Nanobody designs against an archaeal endonuclease

The starting design was a 120-residue nanobody, modelled with all three CDR loops against its target, an archaeal endonuclease or possibly one domain of it. All structures and binding effects here were computed, and none was measured. Numbering is sequential along each chain, not by an antibody scheme.

Target: MAFFVYMLRCSDGSLYTGYTSDLRRRLEEHKNGRGSRYVRSRLPVYLVHVEGFTRRKDAMKREREIKKLSRKQKKRLAGS

Starting nanobody: QVQLQESGGGLVQPGGSLRLSCAASGSTGDLLLMGWYRQAPGKQREQVATITQSGNINYADSVKGRFTISRDNAKNTVYLQMNSLKPEDTAVYYCNAFWALGVGEFEESWGQGTQVTVSS

The two are predicted to dock like this:
């Protein structure tokens, strides 16, 4: 089973970071306003980064690392 | 629709090397993540190595130091160099890719698989 860390580019240009074991379900939740309050107020969103992990703890650690990055660093990670 | 074509599998003795290739075609979106998974008979498919659009790499612990993943963005191709092969590396190796398709959409694609057999 895979775990994913992902980033969304929001309508205001900001970057949202999350992790999930089911990327399709989580994106549907975000798109339909059932995800985070931050994303819900900034639709539409675009998937711009994905990392895959075997273990949940590694995905959670990576999510925390990415959240500490500056906006410039996050943009470079997403290849923008 | 994205298609993934693996090549490079085969029969090799313990300690030998193989190089797998996976070419992606038919893409209309951004290729966010490519990687290799493997499945041995009677076991679950497991992640071996992944590489992101920006070059961030992850390896399974069992292959670190022996396998190297790389990519050629111009060809939408990912490679897996497998050195110091062991009998426990025997499996069908699958290429996997994630594609951004627009507003909140993505596609996950799998190749057909290529057999790697390591036996004395």
């Amino acid at each position: 089973m895979a775990f994913f860390v992902y980033m969304l580019r929001c309508s205001d240009g900001s970057l949202y970071t999350g992790y999930t074991s089911d990327l399709r379900r989580r994106l549907e939740e975000h798109k339909n306003g059932r995800g985070s309050r931050y994303v819900r107020s900034r639709l539409p969103v675009y998937l711009v980064h994905v990392e895959g992990f075997t273990r949940r703890k590694d995905a959670m650690k990576r999510e925390r690392e990415i959240k500490k990055l500056s906006r410039k660093q996050k943009k470079r990670l997403a290849g923008s | 629709q994205v298609q993934l074509q693996e090549s490079g599998g085969g029969l090799v003795q313990p300690g030998g090397s193989l190089r797998l290739s996976c070419a992606a075609s038919g893409s209309t979106g951004d290729l966010l993540l490519m990687g290799w998974y493997r499945q041995a008979p009677g076991k679950q498919r497991e992640q071996v190595a992944t590489i992101t659009q920006s070059g961030n790499i992850n390896y399974a612990d069992s292959v670190k130091g022996r396998f190297t993943i790389s990519r050629d963005n111009a060809k939408n191709t990912v490679y897996l160099q497998m050195n110091s092969l062991k009998p426990e590396d025997t499996a069908v190796y699958y290429c996997n890719a994630f594609w951004a398709l627009g507003v909140g959409e993505f596609e996950e694609s799998w190749g057909q698989g290529t057999q790697v057999t390591v036996s004395s």

In CDR1, Leu32 and Leu33 lay along the target strand from Leu47 to Glu51. CDR2 reached target His49 and Leu77, while framework Gln47 hydrogen-bonded to the backbone of target Gly52. CDR3 covered target Phe4, the stretch from Pro44 to Leu47 and the helix from Leu23 to Lys31. Each mutant was built on and compared with the best design so far, called the template.

The first mutant was L33I+N58P+G104S. Leu33 had packed on target Val50 and Glu51, CDR2's Asn58 had grazed Glu51 and Phe53, and CDR3's Gly104 had made a backbone hydrogen bond with Val45. It was predicted to bind far worse. Ile33 traded target Glu51 for Phe4, Pro58 lay against Gly52 and Phe53, and Ser104 kept the backbone bond. Nanobody Gln47 lost its bond to Gly52, so branching or proline's rigidity may have shifted the fit along the strand.

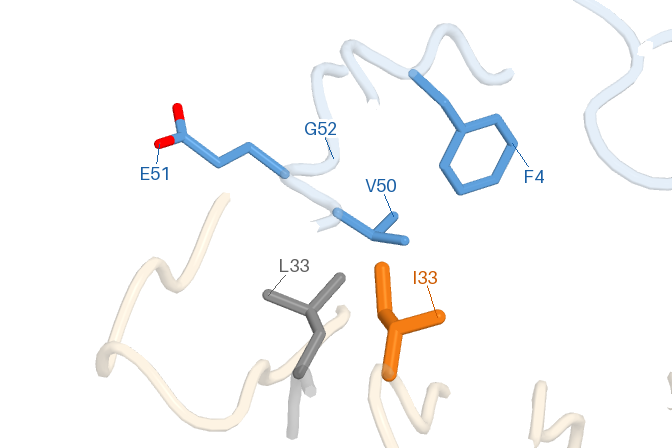
L33I beside target Phe4, Val50 and Glu51, with the old side chain gray, the new one orange and target residues blue. Dashes in these pictures mark polar contacts in a single prediction; the text follows the consensus of the predictions, so the two can differ.

G104P+F106M changed CDR3, where Gly104 had bonded to target Val45 and Phe106 had rested on Leu23, Arg24, Leu27 and Leu47. The predicted effect was positive, and this became the template. Pro104, lacking an amide hydrogen, gave up the bond but packed on target Leu27, Lys31 and Val45. Met106 left Leu47 but kept the helix contacts, including a backbone bond to Arg24. Proline may have stiffened the loop while flexible methionine adapted to the helix.

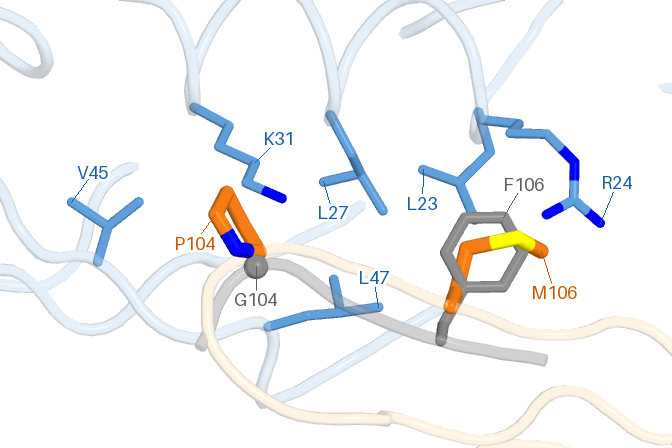
G104P+F106M with target Leu23, Arg24, Leu27, Lys31, Val45 and Leu47.

In S54N+V103I+E107R, CDR2's Ser54 had touched target Leu77 and bonded to its backbone, while CDR3's Val103 had packed on Tyr46 and Glu107 had brushed Arg24. The mutant was predicted to bind far worse. It had no reliable placement, so contacts could not explain the loss. Asparagine may have crowded Leu77, or the new arginine repelled Arg24.

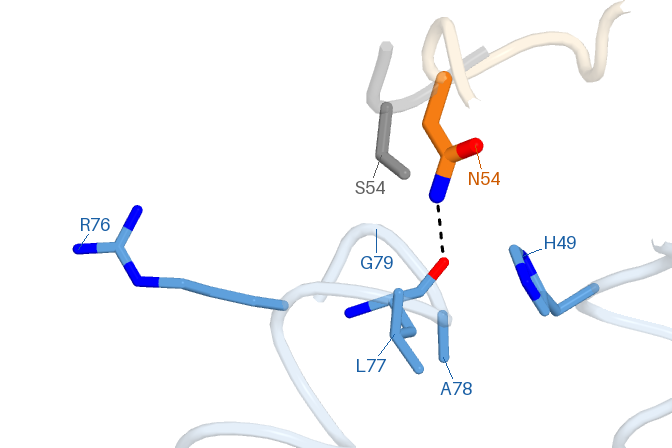
S54N near target His49, Arg76, Leu77 and Ala78.

Next came T52Y+G102H+V103T. Thr52 had sat against target His49, and both Gly102 and Val103 had met Tyr46, the glycine only faintly. These edits were expected to hurt badly. Tyr52 moved to target Glu51, His102 and Thr103 made only glancing contact, and Ser54 lost its bond to Leu77. The large ring plausibly pushed CDR2 out of place.

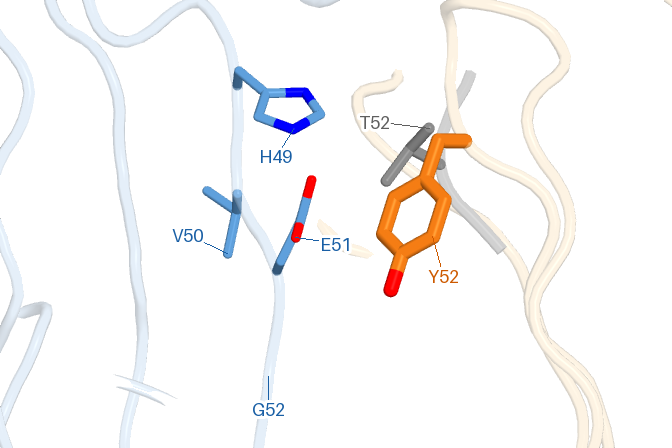
T52Y beside target His49, Val50, Glu51 and Gly52.

L32F+S54N replaced the leucine spanning target Leu47 to Val50 and the serine bonded to Leu77. Predicted binding was far worse, and the complex could not be modelled with confidence. This repeat failure with Asn54 suggested limited room by Leu77, though phenylalanine could also have been too bulky for the strand.

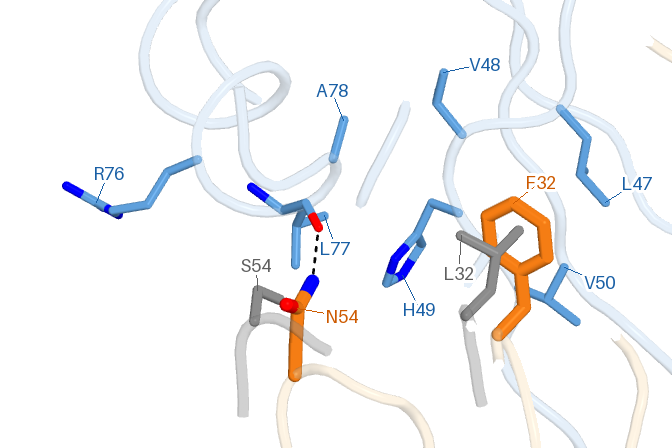
L32F+S54N with target Leu47 to Val50 and Arg76 to Ala78.

G102F+M106W put aromatic rings where Gly102 had skimmed target Tyr46 and Met106 had held Leu23, Arg24 and Leu27. The predicted effect was strongly negative. Phe102 found no lasting partner, and Trp106 touched target Leu27 and Leu47 but lost Leu23 and Arg24. Pro104 also came away from Leu27 and Val45, as if the added bulk had lifted CDR3.

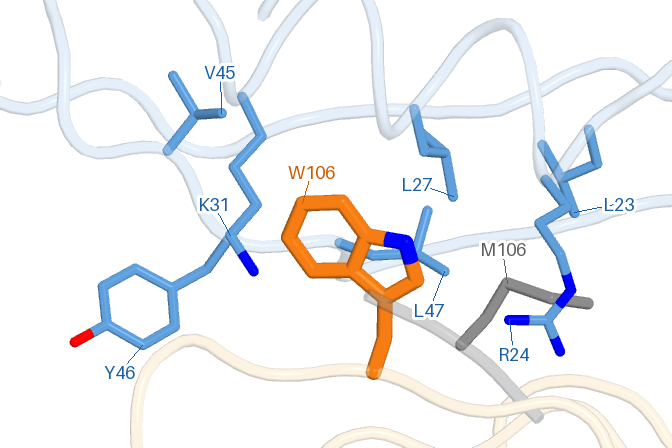
M106W among target Leu23, Arg24, Leu27 and Leu47.

S54D+G102Y again altered the serine on target Leu77 and the glycine near Tyr46. It was predicted to bind far worse, with no dependable docked structure. Aspartate cannot normally donate a hydrogen bond as serine does, and its charge would suit a leucine surface poorly, but Tyr102 may have contributed.

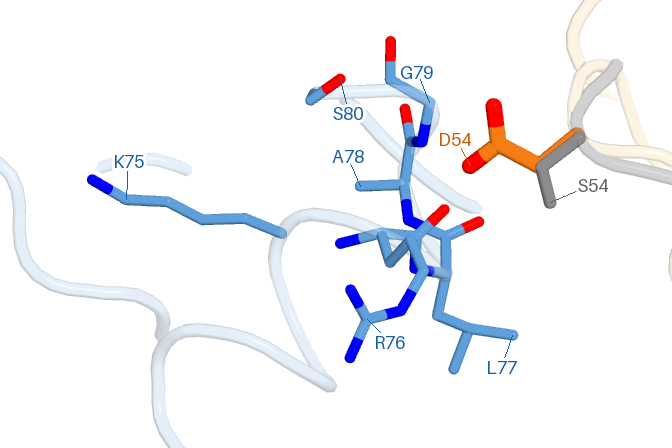
S54D laid onto the template's pose, near target Arg76, Leu77 and Ala78.

T52S+Q53R+S54A reworked CDR2, where Thr52 had contacted target His49, Gln53 had bonded to the Ala78 backbone and Ser54 to that of Leu77. The combination was expected to help and became the template. Ser52 only brushed the strand, Arg53 bonded to the backbones of target Val48 and Ala78, and Ala54 still packed on Leu77. The serine hydroxyl was therefore dispensable here. Smaller neighbours may have let the long arginine bridge strand and helix, although no edit was tested alone.

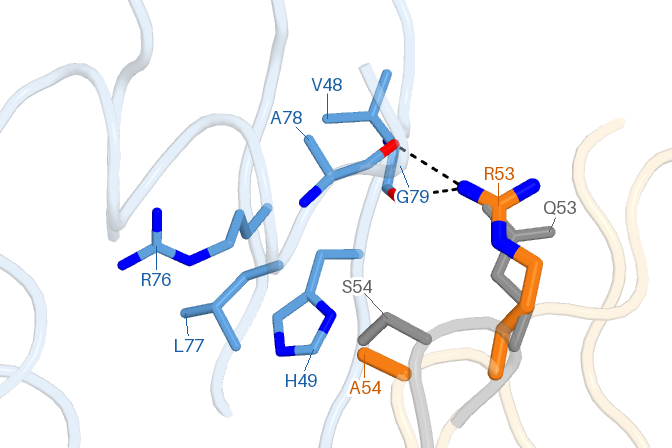
Q53R+S54A with target Val48, His49, Leu77 and Ala78.

Before L33T+E107D, Leu33 had covered target Phe4, Val50 and Glu51, and Glu107 had formed a salt bridge with Arg24. The predicted effect was heavily negative. Asp107 preserved the bridge, whereas Thr33 exchanged its packing for a hydrogen bond to the Val50 backbone. Lost hydrophobic cover seemed the likelier cause.

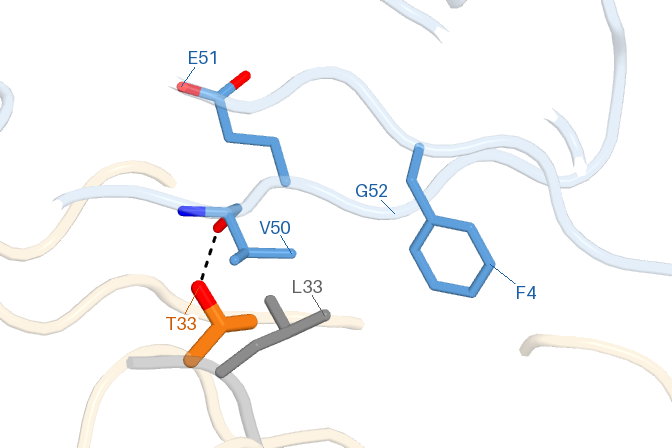
L33T beside target Phe4, Val50 and Glu51.

L32M+L33Q changed both CDR1 leucines, the first on target Leu47, Val48 and Val50, the second on Phe4, Val50 and Glu51. This mutant was predicted to bind worse. Met32 retained the same partners. Gln33 kept Val50 and bonded to the Gly52 backbone but lost Phe4 and Glu51, again suggesting that a polar bond did not replace leucine's fit.

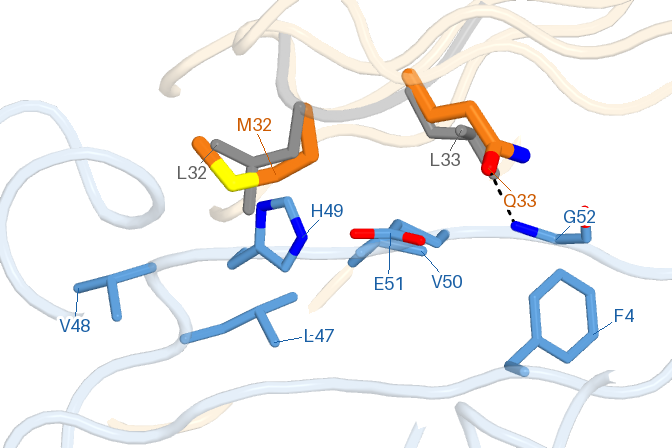
L32M+L33Q with target Phe4 and Leu47 to Gly52.

L33K+N58R introduced positive charges at Leu33, on target Phe4, Val50 and Glu51, and at Asn58, which had bonded to the Gly52 backbone and packed on Phe53. It was expected to hurt greatly, and no trustworthy arrangement emerged. Burying lysine against Phe4 and Val50 would probably be costly even with Glu51 nearby.

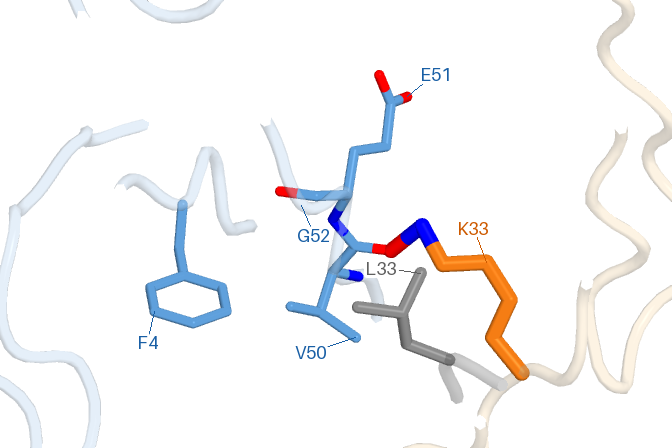
L33K near target Phe4, Val50 and Glu51.

In N56D+G102P+V103T, CDR2's Asn56 had leaned on target Glu51, Gly102 had grazed Tyr46, and Val103 had packed on Pro44 and Tyr46. Predicted binding was about the same, so the template stayed. Asp56 gained a salt bridge with target Arg62 but sat near the like-charged Glu51, effects that may have cancelled. Pro102 and Thr103 only skimmed Tyr46, suggesting that the loop tip carried little load.

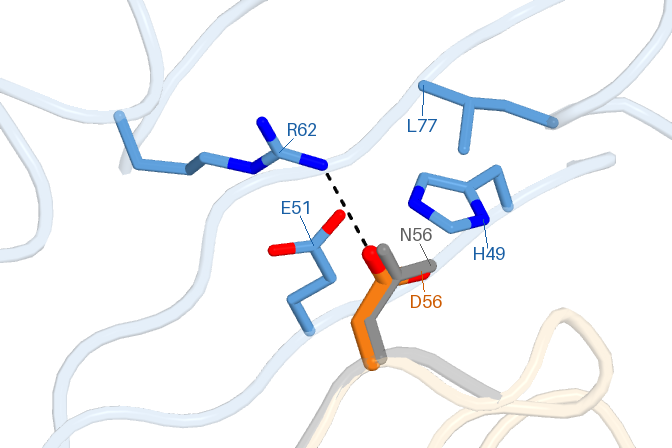
N56D with target His49, Glu51, Arg62 and Leu77.

L32V+T50N shortened the leucine on target Leu47, Val48 and Val50 and replaced CDR2's Thr50, which had touched Gly52 and bonded to its backbone. The predicted effect was neutral, and neither edit was kept. Asn50 reproduced the threonine's contacts, while Val32 reached only Val50. Nanobody Ala100 settled on target Leu47, perhaps compensating.

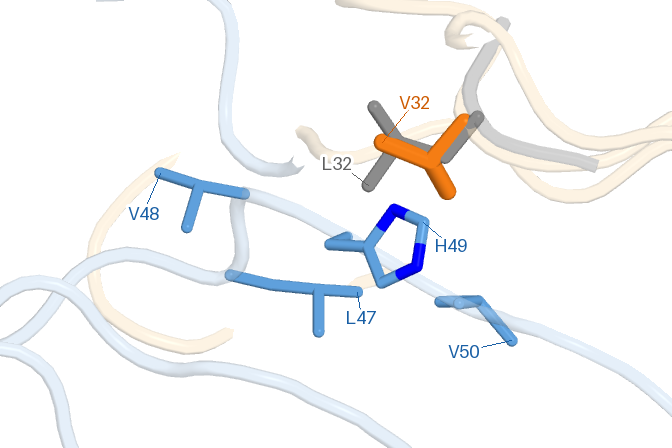
L32V beside target Leu47 to Val50.

G102E+E105G moved an acid along CDR3, where Gly102 had lightly met target Tyr46 and Glu105 had formed a salt bridge with Lys31. It was expected neither to help nor to hurt, and the template stood. Glu102 remained marginal and Gly105 had no stable contact. The bridge was probably worth little, as is common for charge pairs exposed to water.

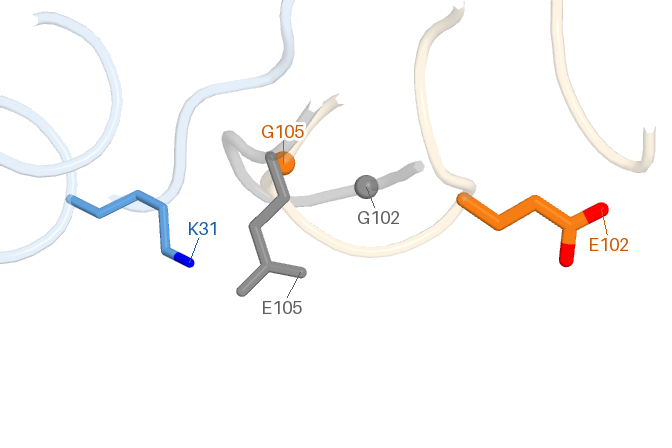
G102E+E105G with target Lys31.

L33F+N58Q enlarged the leucine on target Phe4, Val50 and Glu51 and lengthened the asparagine on Gly52 and Phe53. The mutant was predicted to bind far worse. Phe33 kept leucine's partners and added Gly52, but Gln58 lost the Gly52 backbone bond, and nanobody Gln47 switched its bond from Phe53 to Gly52. The extra size apparently disturbed the hydrogen bonding along the strand.

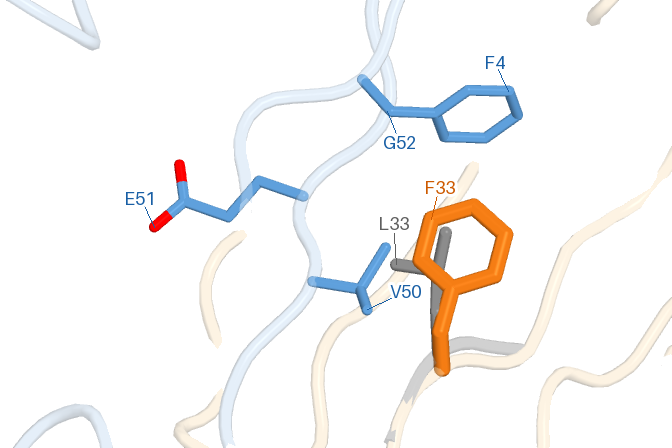
L33F against target Phe4, Val50, Glu51 and Gly52.

F98I+V103Y edited CDR3 at Phe98, which had packed on target Phe4 and Leu23, and Val103, on Pro44 and Tyr46. The predicted effect was positive, and both edits were kept. Ile98 added target Val50 to its partners, Tyr103 rested on Pro44 alone, and nanobody Ala100 gained Leu47. Isoleucine may have seated the loop more snugly, or tyrosine stacked well on proline.

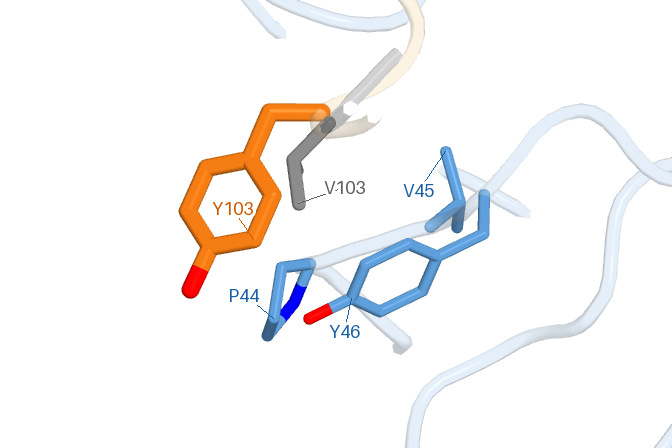
V103Y beside target Pro44, Val45 and Tyr46.

That mutant was the best overall. Carrying T52S+Q53R+S54A+F98I+V103Y+G104P+F106M, it had a confidently modelled interface and was predicted to bind far better than the start.

Final nanobody: QVQLQESGGGLVQPGGSLRLSCAASGSTGDLLLMGWYRQAPGKQREQVATISRAGNINYADSVKGRFTISRDNAKNTVYLQMNSLKPEDTAVYYCNAIWALGYPEMEESWGQGTQVTVSS

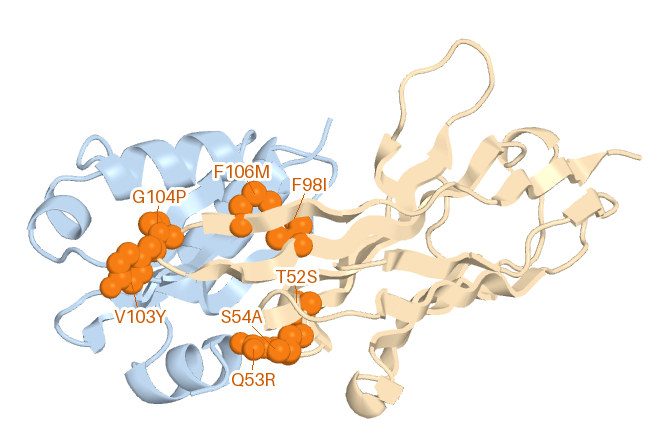
The final complex, with the target pale blue, the nanobody pale orange and side chains differing from the start as orange spheres.

For this target, the predictions favored moderately sized nonpolar side chains over Phe4, Leu23, Leu27 and the Leu47 to Val50 strand: on the nanobody, leucine at 33, leucine or valine at 32, isoleucine at 98, proline at 104 and methionine at 106. They also favored hydrogen bonds to the target backbone, from Gln47, Thr50 and Asn58 at Gly52 and Phe53, and from Arg53 at Val48 and Ala78, with small residues at 52 and 54 beside that arginine. Position 103 accepted varied side chains, and the salt bridge from 105 appeared optional.

The predictions argued against replacing Leu33 or Asn58, against asparagine or aspartate at 54, against aromatic rings at 32, 52 and 102, and against tryptophan at 106. Since every mutant combined edits, these preferences remain inferences, best supported at positions 33 and 54.